# Designing a nanobody against ribosomal protein L7Ae

The target is 50S ribosomal protein L7Ae from Acidaminococcus.

Target sequence: MKTDEQLYFALGLAQKAGKTASGDMAVSEALKKGMGCYAVLAEDAAPRTVEKVVALCKETHVPFTKRLTAARLGQALGKAPRAAVVLLDKNFMKMMI

Starting nanobody, numbered sequentially along the chain: QVQLVETGGGLVQPGGSLRLSCAASGFTLGDFFMGWARQVPGKGLEWVSYIYDDGNASYQDSVKGRFTISRDNAKSTVYLQMNSLKPEDTAVYYCATLGLDSSTKRYVFSWGQGTQVTVSS

Predicted starting complex, target first:
């Protein structure tokens, strides 16, 4: 398992490359369209949000983890707090596993 | 203000070698991850290698055994030795850092302007 700092670095790179989806609608769309390859859910995400995203990840065979607070996920992306982030490119997923 | 300057790019024949350098300025010494990403024509940005503050390094599969990352903390510089270069390595190479600002407790990402590496006969 990679450190939180390494996760931050990978998320920052992926965001700069345009290879993230974050926010409720964008995450759901990316997963349903088969574009997601890895998901990071905030440790403090609301239970309803976690249930929804996990169900989509399982249905679409996308691996996921629960790491970082929503505030810190947002910070890594240069955005407001995010309950979940989906990576759209395996290159960045490999930095995290 | 953190500034990163990449040098060492150029044109090289397949099988050749280049050594990239990335000098950081405006940093206070701290726990920084330093690394390289590359913008591959037609493919976009991908990570290449990164190095922890303790010197441990990680590499994407396509460069393992050919590229070596290293750092000199006293000079705030990271290096990428690239051997056995292939046309597929042609890209703009960017240095990137992640540091923790101890006064604000915020992570700070910084990016260089990039250096072109072209591997062609």
């Amino acid at each position: 398992m990679k450190t939180d700092e390494q996760l931050y670095f990978a998320l920052g790179l992926a965001q700069k490359a345009g290879k993230t989806a974050s926010g409720d609608m964008a995450v759901s769309e990316a997963l349903k369209k088969g574009m997601g390859c890895y998901a990071v859910l905030a440790e403090d995400a609301a239970p309803r949000t976690v249930e929804k995203v996990v169900a989509l990840c399982k249905e679409t065979h996308v691996p996921f983890t629960k790491r970082l607070t929503a505030a810190r996920l947002g910070q890594a992306l240069g955005k407001a707090p995010r309950a979940a982030v989906v990576l759209l490119d395996k290159n960045f997923m490999k930095m995290m596993i | 203000q953190v500034q990163l300057v990449e040098t060492g790019g150029g044109l090289v024949q397949p099988g050749g070698s280049l050594r990239l350098s990335c000098a950081a300025s405006g940093f206070t010494l701290g726990d920084f991850f330093m690394g390289w990403a590359r913008q591959v024509p037609g493919k976009g940005l991908e990570w290449v290698s990164y190095i922890y503050d303790d010197g441990n390094a990680s590499y994407q599969d396509s460069v393992k055994g050919r590229f070596t990352i290293s750092r000199d903390n006293a000079k705030s510089t990271v290096y990428l030795q690239m051997n056995s270069l292939k046309p597929e390595d042609t890209a703009v190479y960017y240095c990137a850092t992640l540091g923790l600002d101890s006064s604000t407790k915020r992570y700070v990402f910084s990016w260089g302007q990039g250096t072109q590496v072209t591997v062609s006969s």

All structures here are predicted, and the binding outcomes are computed from them rather than measured.

## Tyrosine 52 to tryptophan

True or false: changing the binder's tyrosine 52 to tryptophan loosens binding relative to the parent, the best design so far?

True, the variant is predicted to bind less tightly. Tyr52, in CDR2, lies against target Gln6 and hydrogen-bonds to it. With the larger tryptophan, no reliable complex emerges, and the change is dropped.

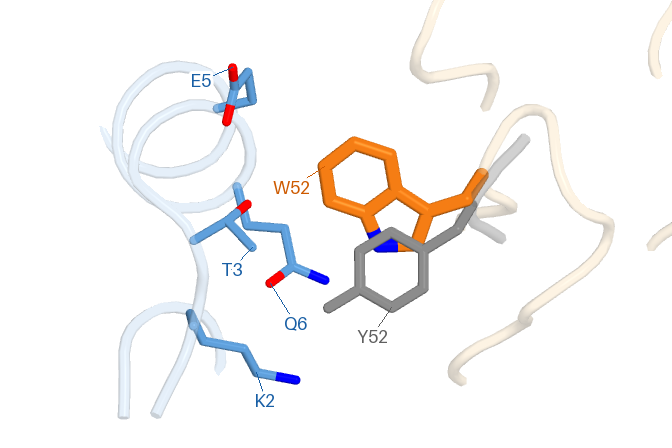
Tyrosine 52 (gray) to tryptophan (orange), with target Lys2, Thr3, Glu5 and Gln6 in blue. In every panel, a dashed line is a polar contact in that particular model; a bond that most other predictions lack is treated as absent in the text.

## Tyrosine 107 to aspartate

Does changing tyrosine 107 to aspartate disrupt association with the target?

Yes, predicted association is severely disrupted. Tyr107, in CDR3, hydrogen-bonds to target Glu5 and rests against Glu5 and Tyr8. The variant cannot be placed with confidence, plausibly because aspartate removes the ring and brings a negative charge toward Glu5.

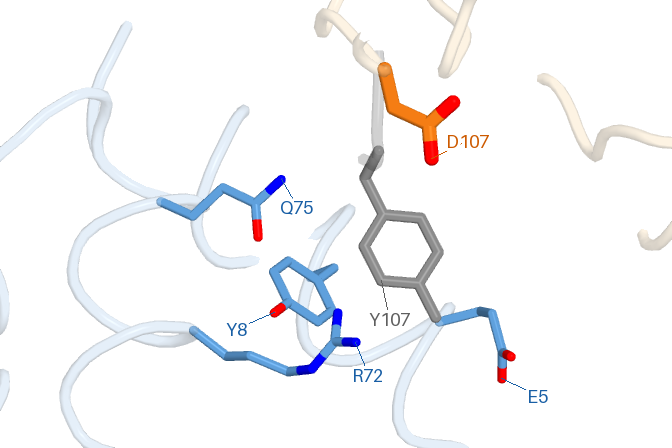
Tyrosine 107 to aspartate, overlaid on the parent's pose, with target Glu5, Tyr8, Arg72 and Gln75.

## Leucine 98 to tryptophan

Does changing leucine 98 to tryptophan improve complementarity at the interface?

No, modelled binding worsens greatly. Leu98, in CDR3, nestles among Glu5, Tyr8 and Phe9 on a target helix. The variant has no dependable binding position, suggesting that tryptophan is too bulky for this space.

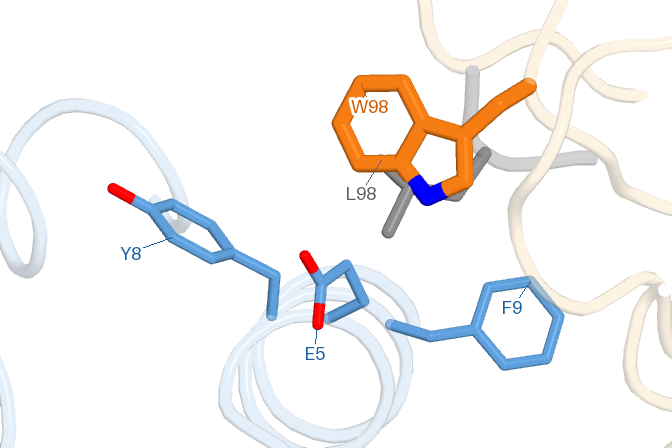
Leucine 98 to tryptophan, overlaid on the parent's pose, with target Glu5, Tyr8 and Phe9.

## Threonine 97 to lysine

Suppose I change threonine 97 to lysine. What happens to binding?

Predicted binding decreases sharply. Thr97, in CDR3, only grazes target Phe9, yet the variant yields no trustworthy complex. So marginal a contact does not explain the loss, though lysine's charge may be poorly accommodated here.

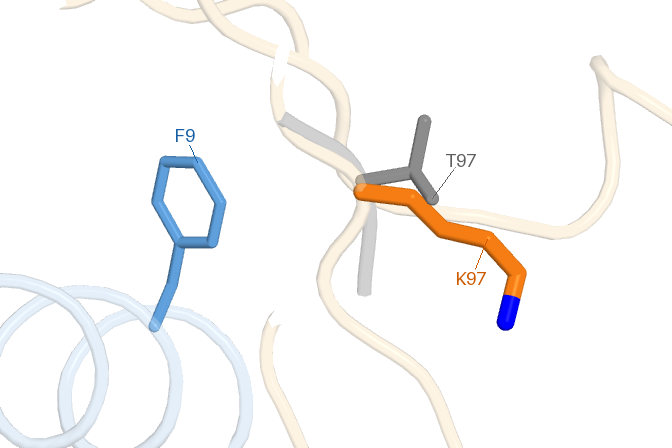
Threonine 97 to lysine, overlaid on the parent's pose, with target Phe9.

## Phenylalanine 33 to histidine

True or false: the phenylalanine 33 to histidine variant binds less tightly than the parent?

True, it is expected to bind less tightly. Phe33, in CDR1, leans against target Glu5, whereas histidine leaves the binder's placement uncertain. A more polar ring may suit this spot less well.

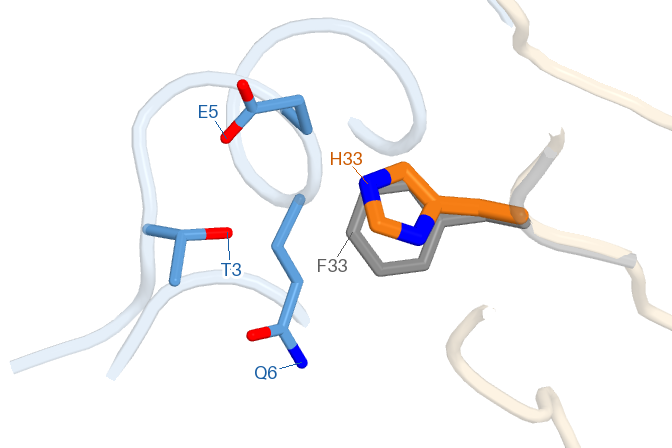
Phenylalanine 33 to histidine, overlaid on the parent's pose, with target Thr3, Glu5 and Gln6.

## Tyrosine 52 to arginine

Does changing tyrosine 52 to arginine disrupt association?

No, predicted association is strongly promoted, and this variant becomes the parent. Tyrosine's packing and hydrogen bond with target Gln6 disappear, and arginine finds no consistent partner. The contacts therefore do not explain the gain. Longer-range attraction to the target's acidic Asp4 and Glu5 is one possibility.

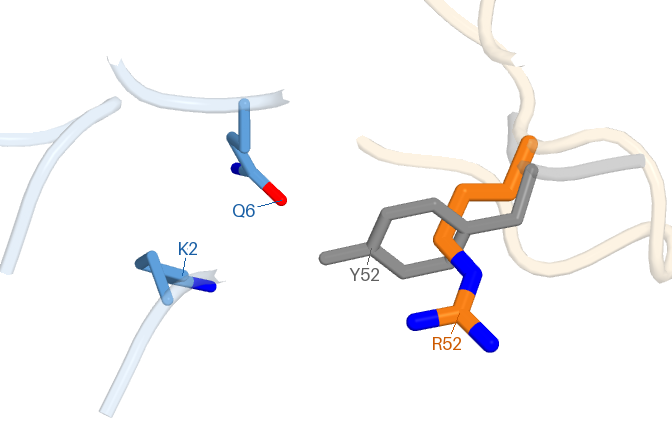
Tyrosine 52 to arginine, with target Lys2 and Gln6.

## Alanine 96 to phenylalanine

Does changing alanine 96 to phenylalanine improve the fit to the target?

No, computed binding is far worse. Ala96, in CDR3, sits against target Phe9, and the variant gives no reliable complex. A space that suits a methyl group probably cannot hold an aromatic ring.

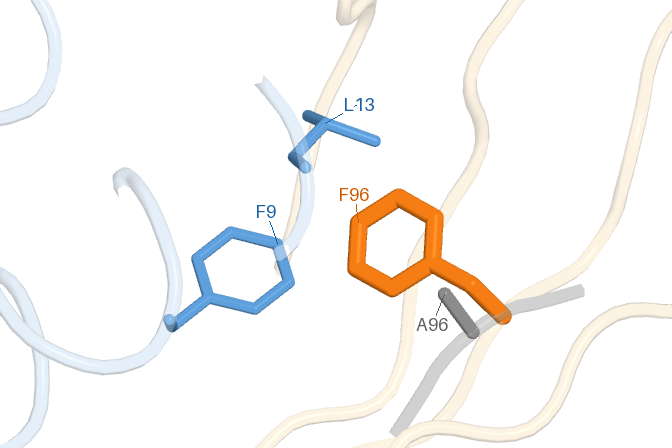
Alanine 96 to phenylalanine, with target Phe9 and Leu13.

## Threonine 97 to tyrosine

If I change threonine 97 to tyrosine, what happens to binding?

Predicted binding stays about the same, so the parent keeps threonine. Either residue merely brushes target Phe9, suggesting that this side chain points away from the interface. A backbone hydrogen bond appears between binder Lys105 and target Arg72, without evident benefit.

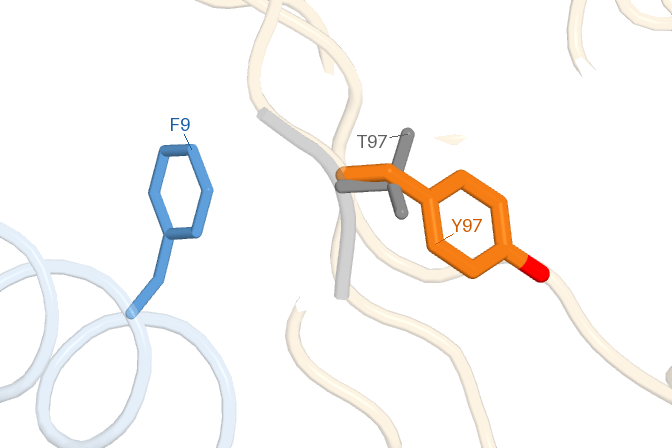
Threonine 97 to tyrosine, with target Phe9.

## Phenylalanine 109 to alanine

True or false: the phenylalanine 109 to alanine variant binds less tightly than the parent?

True, its modelled binding is much weaker. Phe109, in CDR3, covers target Phe9, Gly12 and Leu13, while the variant has no convincing placement. Glycine's lack of a side chain probably leaves a hollow that a ring can fill and alanine cannot.

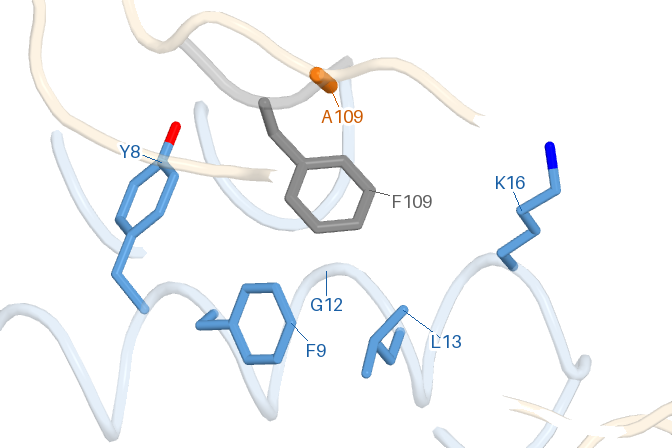
Phenylalanine 109 to alanine, with target Tyr8, Phe9, Gly12, Leu13 and Lys16.

## Leucine 98 to tyrosine

Does changing leucine 98 to tyrosine disrupt association?

Yes, predicted association suffers badly. Tyrosine keeps leucine's contacts with target Glu5 and Tyr8 but loses Phe9. Binder Phe32 and Tyr107 also lose their packing against Glu5, and Tyr107 its hydrogen bond to it. As with tryptophan, a large ring seems to crowd this site.

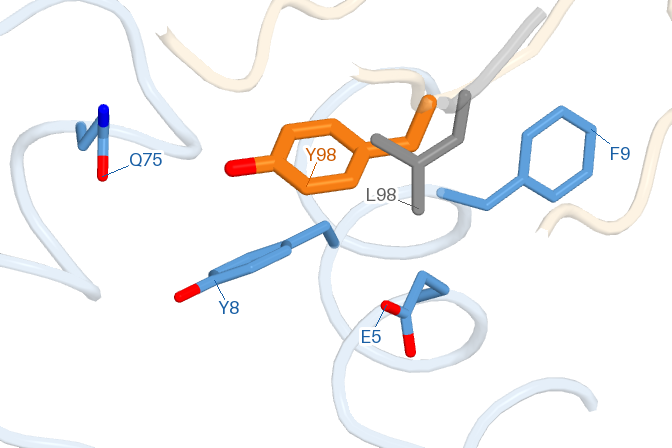
Leucine 98 to tyrosine, with target Glu5, Tyr8, Phe9 and Gln75.

## Phenylalanine 33 to isoleucine

Does changing phenylalanine 33 to isoleucine improve complementarity?

Yes, computed binding improves greatly, and Ile33 joins Arg52 in the new parent. Isoleucine touches target Glu5, Gln6 and Phe9, just as phenylalanine does in the outgoing parent. Elsewhere, binder Arg52 now meets target Gln6, and binder Arg106 meets target Gln75. The branched, nonpolar side chain may let the surrounding loops settle closer.

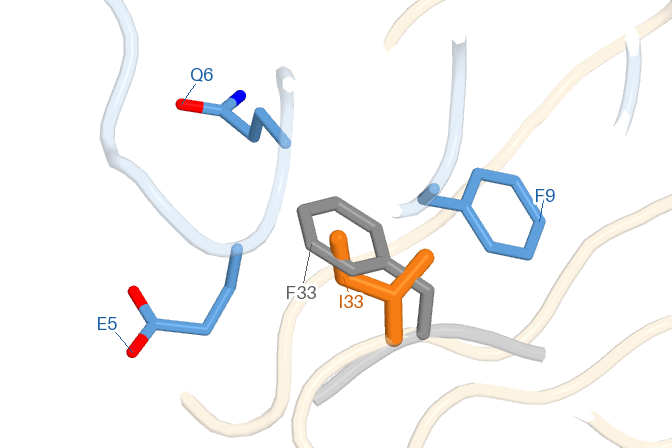
Phenylalanine 33 to isoleucine, with target Glu5, Gln6 and Phe9.

## Tyrosine 107 to serine

Suppose I change tyrosine 107 to serine. How does binding respond?

Expected binding falls steeply. In this parent, Tyr107 hydrogen-bonds to target Glu5 and Arg72, lies against both and Tyr8, and makes a backbone hydrogen bond to Gln75. No dependable complex emerges with serine, whose hydroxyl probably cannot reach as far.

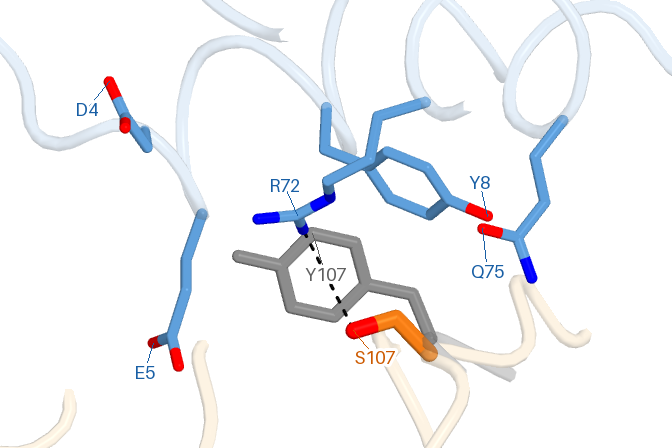
Tyrosine 107 to serine, with target Glu5, Tyr8, Arg72 and Gln75.

## Isoleucine 33 to valine

True or false: the isoleucine 33 to valine variant binds less tightly than the parent?

True, it is predicted to bind far less tightly. Valine still touches target Glu5, Gln6 and Phe9, but binder Tyr50 trades its hydrogen bond to target Gln6 for one to the backbone of target Met95. Losing a single carbon may loosen the packing enough to shift this neighbor.

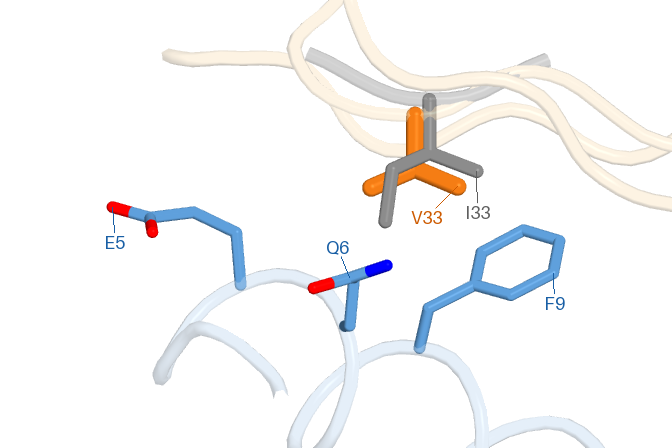
Isoleucine 33 to valine, with target Glu5, Gln6 and Phe9.

## Tyrosine 50 to arginine

Does changing tyrosine 50 to arginine disrupt association?

Yes, modelled association is greatly weakened. Tyr50, in CDR2, hydrogen-bonds to target Gln6 and presses against Gln6, Phe9 and Met95. Arginine offers only a hydrogen bond to the Met95 backbone. Binder Trp47 gains contact with target Lys94, and binder Arg52 a hydrogen bond to Gln6, but these apparently cannot replace the ring's packing.

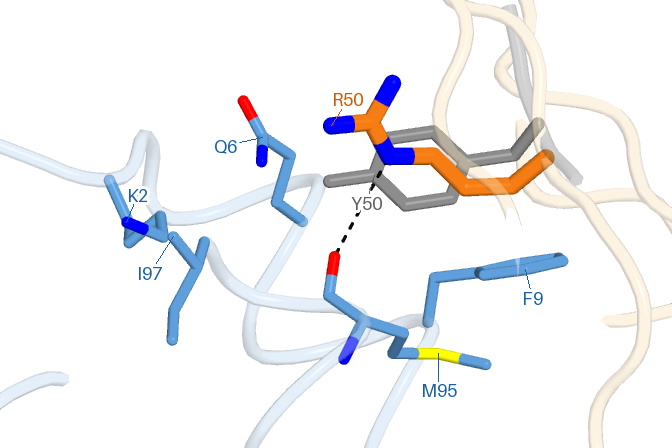
Tyrosine 50 to arginine, with target Lys2, Gln6, Phe9, Met95 and Ile97.

## Tyrosine 107 to arginine

Does changing tyrosine 107 to arginine make the surfaces more complementary?

No, predicted binding is much worse. Arginine replaces tyrosine's contacts with a salt bridge to target Glu5, but sits near target Arg72, which probably repels it. Binder Phe32 and Leu98 lose contact with Glu5, and binder Trp47 loses a hydrogen bond to the backbone of target Asn91. New packing of binder Ala37 on target Leu13 and binder Phe109 on target Lys16 does not compensate.

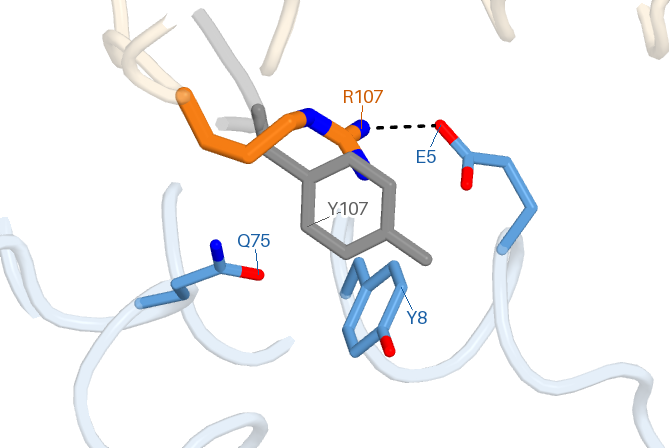
Tyrosine 107 to arginine, with the parent overlaid on the variant's pose beside target Glu5, Tyr8 and Gln75.

## Tyrosine 107 to threonine

What happens to binding if I change tyrosine 107 to threonine?

Computed binding drops sharply. Of tyrosine's contacts, only the backbone hydrogen bond to target Gln75 survives. Binder Phe32 also leaves target Glu5, although binder Arg52 gains a hydrogen bond to target Gln6. Threonine appears too short to span the site.

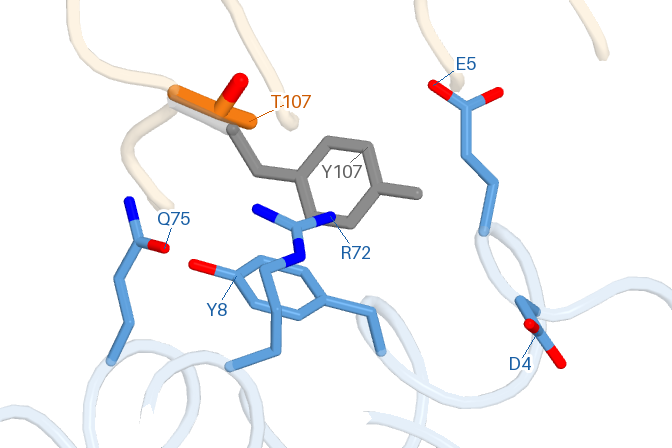
Tyrosine 107 to threonine, with target Glu5, Tyr8, Arg72 and Gln75.

## Arginine 52 to tyrosine

True or false: the arginine 52 to tyrosine variant binds less tightly than the parent?

True, its predicted binding is far weaker. Both residues touch target Gln6, and tyrosine even restores a hydrogen bond to it, so the contacts again leave the result unexplained. The reversal shows that Arg52 still matters alongside Ile33.

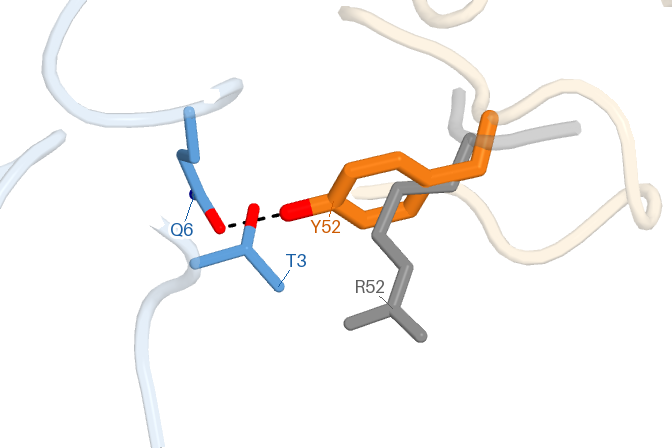
Arginine 52 to tyrosine, with target Thr3 and Gln6.

## Tyrosine 107 to asparagine

Does changing tyrosine 107 to asparagine disrupt association?

Yes, a large loss is predicted. Asparagine retains only the backbone hydrogen bond to target Gln75. Binder Phe32, Tyr50 and Arg106 lose their packing against target Glu5, Phe9 and Gln75, respectively. A small amide seemingly cannot stand in for the ring and its hydroxyl.

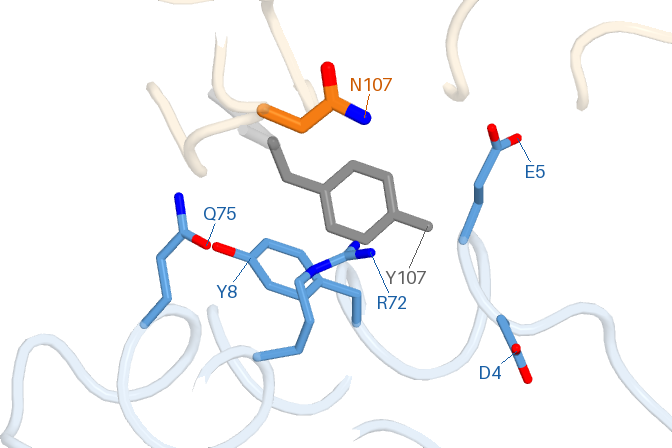
Tyrosine 107 to asparagine, with target Glu5, Tyr8, Arg72 and Gln75.

## What this target wants from a binder

The best design carries tyrosine 52 to arginine and phenylalanine 33 to isoleucine. Its interface is confidently modelled, and its predicted binding far exceeds that of the start.

Final sequence: QVQLVETGGGLVQPGGSLRLSCAASGFTLGDFIMGWARQVPGKGLEWVSYIRDDGNASYQDSVKGRFTISRDNAKSTVYLQMNSLKPEDTAVYYCATLGLDSSTKRYVFSWGQGTQVTVSS

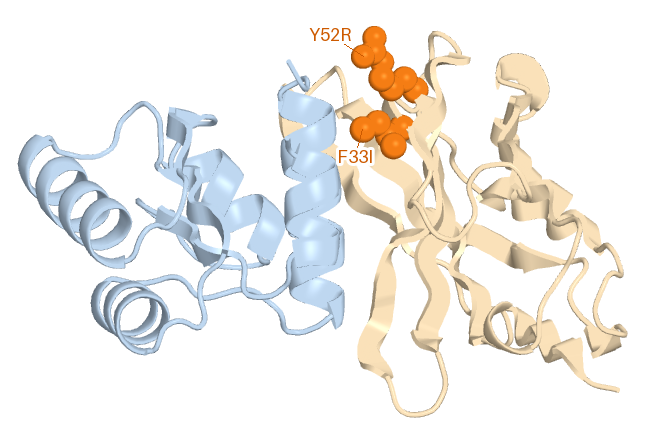
The final complex, with the target pale blue, the binder pale orange, and binder Ile33 and Arg52 as orange spheres.

The predictions favor closely fitted packing along the target helix from Glu5 to Ala17. Around target Phe9, that means a small Ala96, aliphatic Ile33 and Leu98, and aromatic Tyr50 and Phe109 on the binder. Position 107 favors tyrosine, which combines packing with hydrogen bonds to the target's oppositely charged Glu5 and Arg72. Position 52 favors arginine, for reasons the contacts leave open.

The binder's framework also takes part, although no variant tests it: Leu45 meets target Lys16 and Ala17, Trp47 meets Asn91 and Met95, and Trp111 meets Leu13 and Lys16.

On the binder, the predictions argue against large rings at 96 or 98, histidine or valine at 33, arginine at 50, tryptophan at 52, lysine at 97, alanine at 109, and short or charged side chains at 107. They also argue against giving up well-fitted packing for a new hydrogen bond or salt bridge.